Q: The target is a bacterial RNA polymerase sigma-70 region 4 domain-containing protein: MSWRIETLIINRLSLKEEHDLESDDYNNLLIIEKKAKELYELRILSTLEAKILNSFSNGSTLIDISKEIPLSKETIILFFRRACEKIAFCLGGEFTDFGTVDDLVDKYSLTEEQTNNLITYMNSEYKHKLSRIKNK

The starting minibinder is: PTLKEVQKLIENLKKLKKVYDDAKYDALLYGSKKSLKEFKRVSKKFFALVGAINFFALSNGIYTEEELKKIYRAI

The two are predicted to dock like this:
């Protein structure tokens, strides 16, 4: 579930302005932005998912987005949620309630390409995390 | 007994999730100062309840982390 990622993006107006670099919420938004770019380049985020995520992150409303994208408001929110859950899953820890790639695939009916790209990405991250755990 | 108490908190979370979802929709739809303030208020309450469930369930061995994740995904 992407609850924390969604909440951080929506609460953007309650965060300090960008020059408050010591805020945990502001720093988390920077990490989310970087992760979103990485997942888009790896084609784990679709073009629509990335566009909708970026639009909300820049302060566009659902009304604004629905004027530009010929999708229902419910579908736009679904793509926003899908993008946030993919980011949350790849960040892990406090950001995700998913245990496996299959959980995410089942909930959002990810394509075979998206699934393979996600597995490859997570295997790379797992090897990095495994190396750190062994040194403890 | 302690399981029953955690299950009651989870039922309360399900009810609060509906309030959270409604506030989220209004914040996304309008982006108004009022809707964003209400969403901030509700989201703080929502995650406080999630934190309480995590603490009680995990520290008392009522649920594993994996079991809680499965429960949350169903909400």
């Amino acid at each position: 579930m992407s609850w924390r990622i969604e909440t951080l993006i929506i609460n953007r107006l309650s965060l300090k302005e960008e020059h408050d670099l010591e805020s945990d919420d502001y720093n988390n938004l920077l990490i989310i932005e970087k992760k979103a770019k990485e997942l888009y380049e790896l084609r784990i985020l679709s073009t629509l998912e990335a566009k909708i995520l970026n639009s909300f992150s820049n302060g566009s409303t659902l009304i604004d987005i629905s004027k530009e994208i010929p999708l229902s408001k419910e579908t736009i929110i679904l793509f926003f949620r899908r993008a946030c859950e993919k980011i949350a899953f790849c960040l892990g820890g406090e950001f995700t309630d998913f245990g496996t790639v299959d959980d995410l695939v089942d909930k959002y009916s990810l394509t075979e390409e998206q699934t393979n790209n996600l597995i490859t990405y997570m295997n790379s991250e797992y090897k990095h995390k495994l190396s750190r755990i062994k040194n403890k | 007994p302690t399981l029953k108490e955690v299950q009651k908190l989870i039922e309360n979370l399900k009810k609060l999730k509906k309030v959270y979802d409604d506030a989220k929709y209004d914040a996304l739809l309008y982006g108004s100062k009022k809707s964003l303030k209400e969403f901030k208020r509700v989201s703080k309450k929502f995650f406080a309840l999630v934190g309480a469930i995590n603490f009680f369930a995990l520290s008392n061995g009522i649920y594993t982390e994996e079991e809680l994740k499965k429960i949350y995904r169903a909400i």

A: Every structure here is predicted, and every statement about binding is inferred from those models, with nothing measured.

Q: Is binding to the target diminished in the Y72E variant?

A: No, predicted binding is about the same. In the binder's third helix, Tyr72 rests against target Trp3. Glutamate still reaches Trp3 and adds Met1, perhaps offsetting a lost hydrogen bond from binder Arg73 to the target's Asp97 backbone. The starting design remains the current lead.

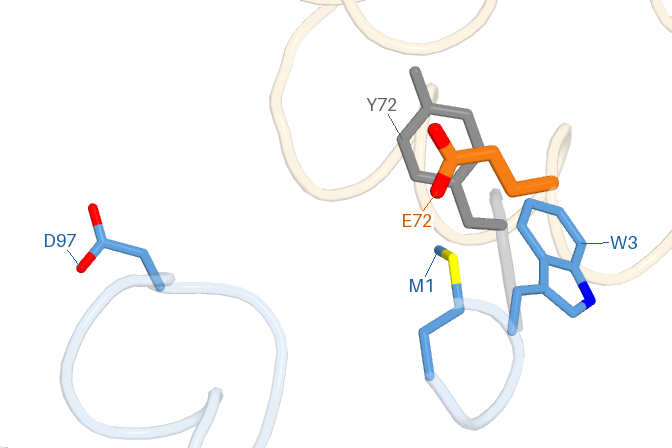
Y72E beside target Met1, Trp3 and Asp97, with the old side chain gray, the new one orange and target residues blue. Only one of the repeated predictions is pictured each time, with dashes for its possible hydrogen bonds; only those that persist from model to model count as bonds in the text.

Q: Tell me whether the G31R variant gains or loses affinity.

A: It gains predicted affinity and becomes the current lead. Gly31, in a binder loop, only grazes target Thr61. Arginine lies against Gly59 and Thr61 and hydrogen-bonds to the backbone of target Ile10, Phe56 and Gly59. Its reach and hydrogen-bond donors probably anchor the loop, although binder Leu36 leaves target Leu13.

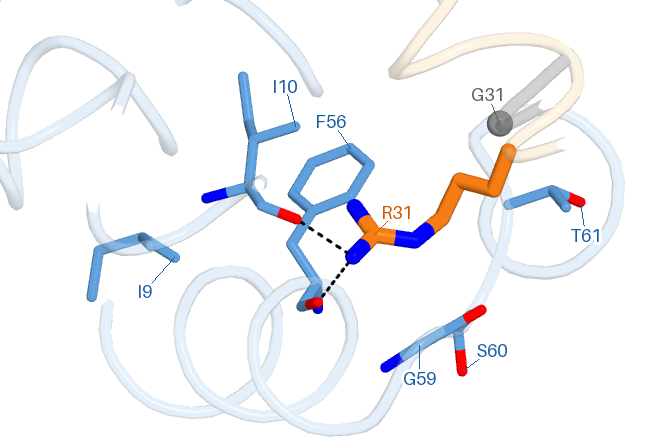
G31R with target Ile10, Phe56, Gly59 and Thr61.

Q: Does K69G with R73Y weaken or strengthen binding?

A: The pair strengthens predicted binding and is carried forward. Both sit in the third helix, where position 69 hardly meets the target before or after. Arg73 contacts only target Asp97, whereas tyrosine nestles among Met1, Gly99, Asp103, Leu104 and Lys107 and hydrogen-bonds to Glu85 and Asp97. A ring with a polar tip seems to suit this mixed surface, though neither swap is isolated.

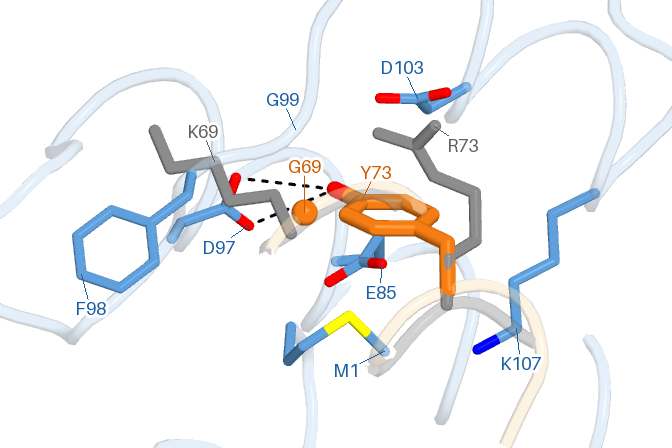
R73Y and K69G, with the old binder laid onto the new pose, near target Glu85, Asp97, Asp103 and Lys107.

Q: Is binding preserved, improved, or reduced following E65S?

A: Preserved, in the prediction. Serine touches target Phe98 from the third helix as glutamate does, suggesting that this contact needs little length or charge. The current lead keeps Glu65.

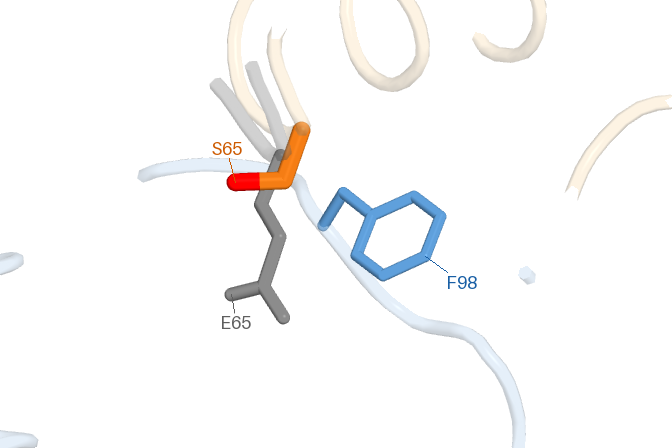
E65S beside target Phe98.

Q: Is binding diminished in the K17R variant?

A: Yes, predicted binding is diminished, so Lys17 stays. Either side chain leans on target Trp3 from the first helix, but arginine brings its positive charge near target Arg81, and binder Ile75 loses Trp3. Repulsion and the lost packing may both contribute.

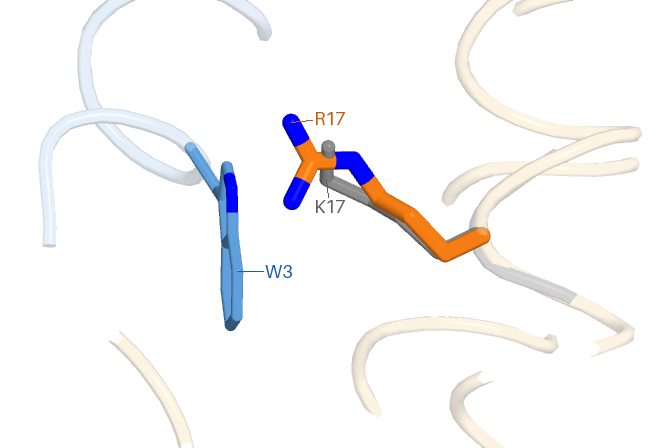
K17R beside target Trp3.

Q: Does the variant with K24R and Y25L gain or lose affinity?

A: It loses predicted affinity and is set aside. In the first helix, Lys24 touches target Ile10 and forms a salt bridge with Glu6, but lies near the like-charged Arg81. Arginine keeps those contacts and presses against Arg81. Meanwhile, leucine scarcely reaches target Leu62 and Ile77, which Tyr25 covers. Either charge crowding or thinner packing could be responsible.

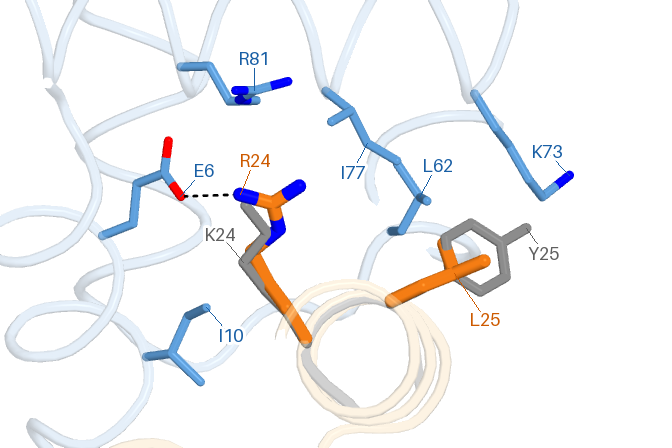
K24R and Y25L with target Glu6, Ile10, Leu62, Ile77 and Arg81.

Q: Do K24Y and N54F together weaken or strengthen binding?

A: They weaken it in the model, and neither is kept. Tyr24 replaces the salt bridge with hydrogen bonds to target Glu6 and Arg81 and reaches Phe80. In the second helix, Phe54 settles against target Phe98, which asparagine only brushes. These contacts look favorable and leave the decline unexplained, although binder Tyr20 loses its backbone bond to target Trp3 and binder Leu58 loses Phe98.

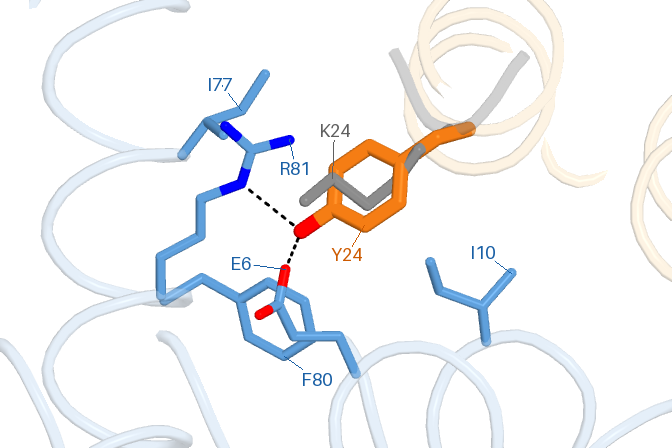
K24Y among target Glu6, Ile10, Phe80 and Arg81.

Q: Is binding preserved, improved, or reduced following Y72N?

A: Sharply reduced, by prediction, so Tyr72 stays. In the current lead it spans target Met1, Trp3 and Phe98, while asparagine holds only Met1. The tolerated glutamate, albeit in an earlier design, retains Trp3, so reaching that ring may matter more than being aromatic.

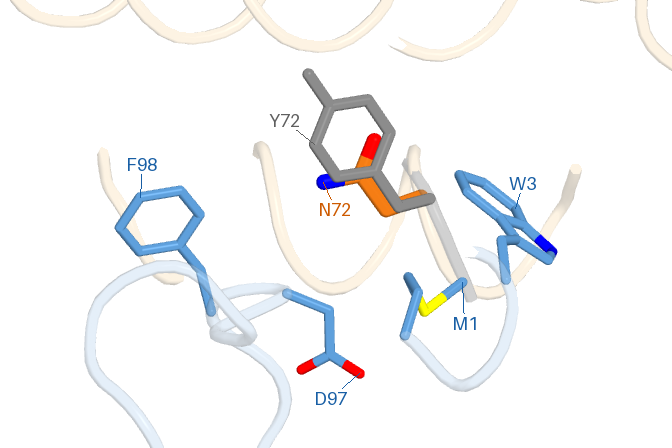
Y72N with target Met1, Trp3 and Phe98.

Q: Is binding diminished in the variant with K24L and K45A?

A: No; predicted binding is enhanced, making this the current lead. Leu24 gives up the salt bridge but still touches target Glu6 and Ile10, with no charge to repel Arg81. Binder Tyr20 gains packing with target Trp3 and a hydrogen bond to Glu6, though binder Lys17 now nears Arg81. Position 45, in the second helix, has no lasting target contact either way. Leucine is the likelier cause, but it is not tested alone.

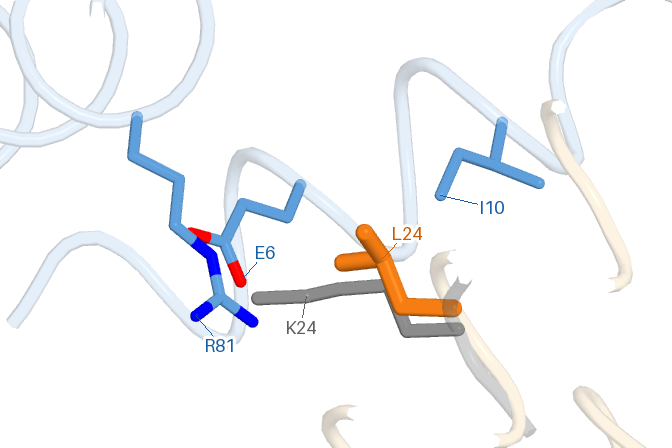
K24L with target Glu6, Ile10 and Arg81.

Q: Tell me whether L29F with F47L gains or loses affinity.

A: Neither; predicted affinity is essentially unchanged, and the current lead stands. First-helix position 29 still meets target Leu62, Ile63 and Lys73, and second-helix position 47 still meets Trp3, Arg4 and Thr7. Both patches appear to accept either hydrophobic shape, at least in this combination.

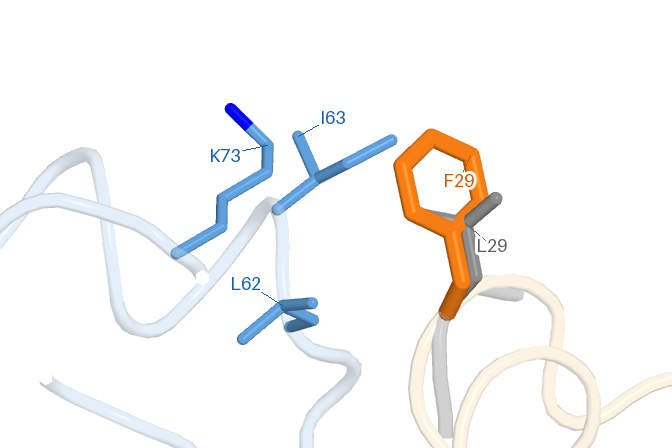
L29F against target Leu62, Ile63 and Lys73.

Q: Does K17W with Y20S weaken or strengthen binding?

A: It greatly weakens predicted binding, and both swaps are dropped. In the first helix, Tyr20 lies against target Trp3 and hydrogen-bonds to its backbone, Glu6 and Thr7. Serine keeps none of this, presumably being too short. Trp17 gives up lysine's contact with Trp3 and merely skims target Arg81. The binder shifts position, plausibly because both holds on Trp3 go at once.

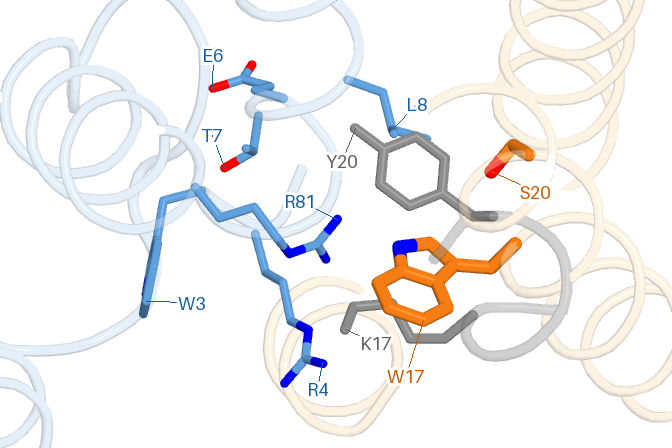
Y20S and K17W near target Trp3, Glu6, Thr7 and Arg81.

Q: Is binding preserved, improved, or reduced following L24K and Y73R?

A: Reduced, in the model, so neither reversion is kept. Lys24 regains its salt bridge with target Glu6, and Arg73 forms one with Asp97. However, Tyr73's broad contacts vanish, and binder Tyr20 loses its Trp3 packing and Glu6 bond. The salt bridges apparently cannot make up for that.

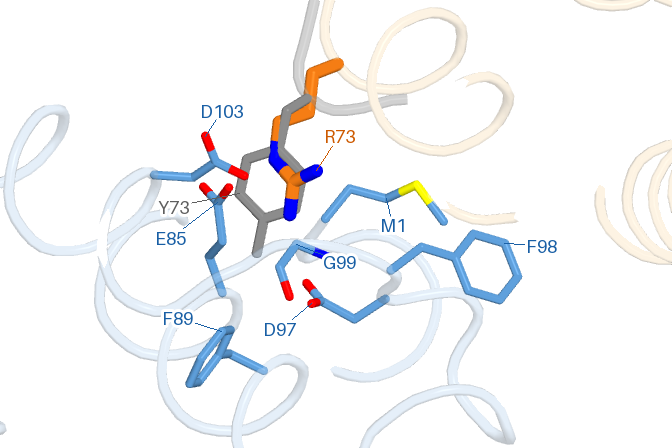
Y73R with target Met1, Glu85, Asp97 and Asp103.

Q: Is binding diminished in the variant with R31G and G69K?

A: Yes, predicted binding is greatly diminished, and the current lead holds. Glycine forfeits Arg31's hydrogen bonds to the backbone of target Ile10 and Phe56. Lys69, like Gly69, makes only glancing contact. Given the gain from G31R alone, the missing arginine is probably the main cause.

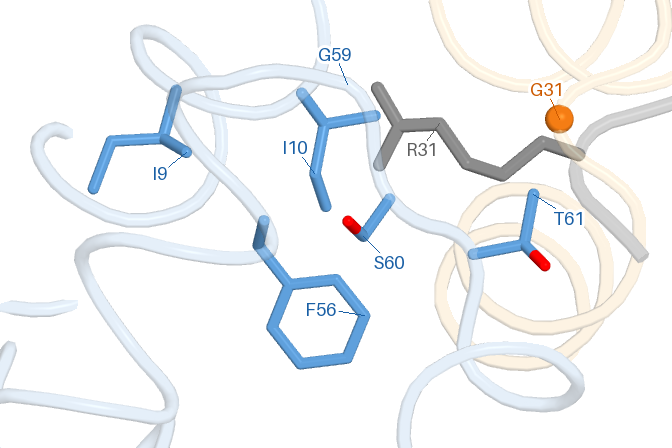
R31G with target Ile10, Phe56, Gly59 and Thr61.

Q: Does the K70N variant gain or lose affinity?

A: It loses predicted affinity, so Lys70 stays. From the third helix, lysine forms a salt bridge with target Asp103, while the shorter, neutral asparagine just brushes Phe98. Binder Leu58 and Leu68 also leave Phe98, suggesting that the bridge helps seat this region.

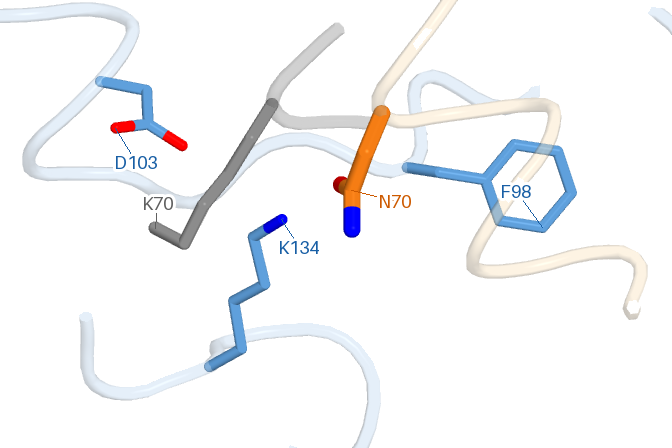
K70N near target Phe98 and Asp103.

Q: Do E65Y and Y73W weaken or strengthen binding?

A: They weaken predicted binding and are not adopted. Tyr65 still touches target Phe98 but cannot form the salt bridge that Glu65 makes with Lys129 in the current lead. Trp73 covers much of tyrosine's site without the hydrogen bonds to target Glu85, Asp97 and Lys107. As serine is tolerated at 65 in an earlier design, position 73 is the likelier cause.

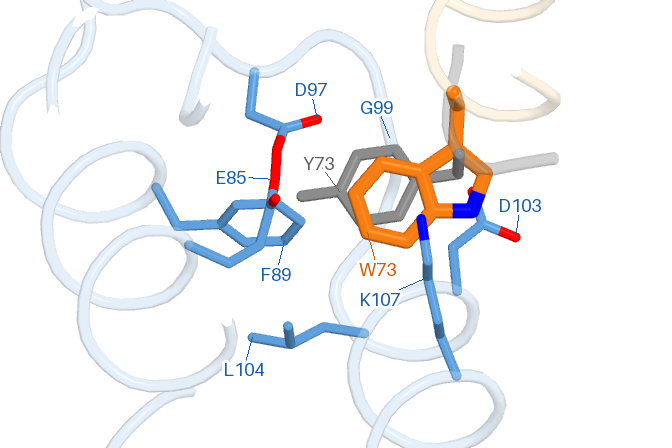
Y73W among target Glu85, Asp97, Asp103 and Lys107.

Q: Is binding preserved, improved, or reduced following R31W and F47W?

A: Reduced, by prediction, and both are discarded. Trp31 touches target Ile10, Arg12 and Gly59 but lacks arginine's bonds to the backbone. Trp47 keeps target Trp3 and Arg4, adds Asp97 and hydrogen-bonds to Thr7, yet binder Tyr20 and Val50 lose packing with Trp3. Bulk seems a poor substitute for Arg31's bonds, though Trp47 may also crowd its neighbors.

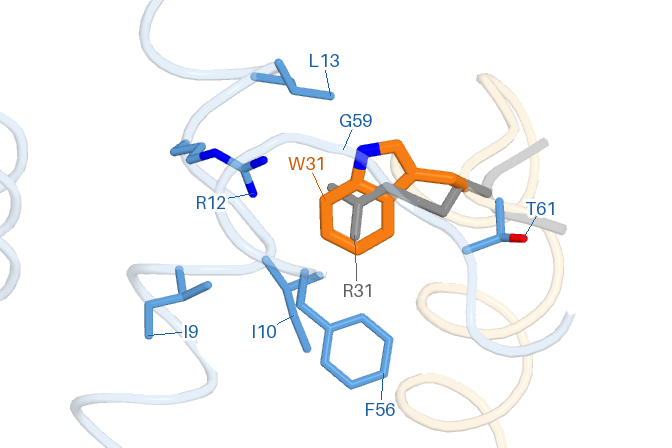
R31W with target Ile10, Arg12, Phe56 and Gly59.

Q: Which design comes out best overall?

A: The one carrying K24L, G31R, K45A, K69G and R73Y. It has a confidently modelled interface and is predicted to bind far better than the starting design: PTLKEVQKLIENLKKLKKVYDDALYDALLYRSKKSLKEFKRVSKAFFALVGAINFFALSNGIYTEEELGKIYYAI

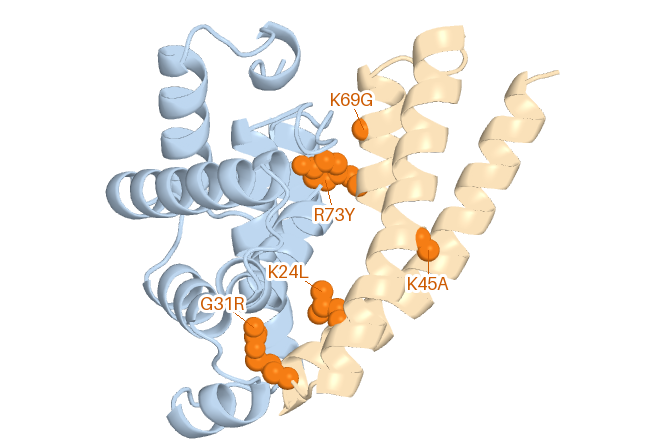
The final complex, with the target pale blue, the binder pale orange and side chains that differ from the start as orange spheres.

Q: What does this target want from a binder?

A: The predictions favor surrounding target Trp3 with binder Lys17, Tyr20, Phe46, Phe47 and Tyr72, while binder Tyr25, Leu28 and Leu29 cover the hydrophobic patch around target Leu62. They favor arginine at binder position 31 to bond with the target's backbone, tyrosine at 73 to combine packing with hydrogen bonds to target Glu85 and Asp97, and lysine at 70 opposite target Asp103. Neutral leucine appears to suit position 24, while 29, 47 and 65 allow some variation.

They disfavor arginine near target Arg81, short side chains that let go of target Trp3 and, less certainly, tryptophan at binder positions 31 or 73, where it adds bulk but gives up hydrogen bonds.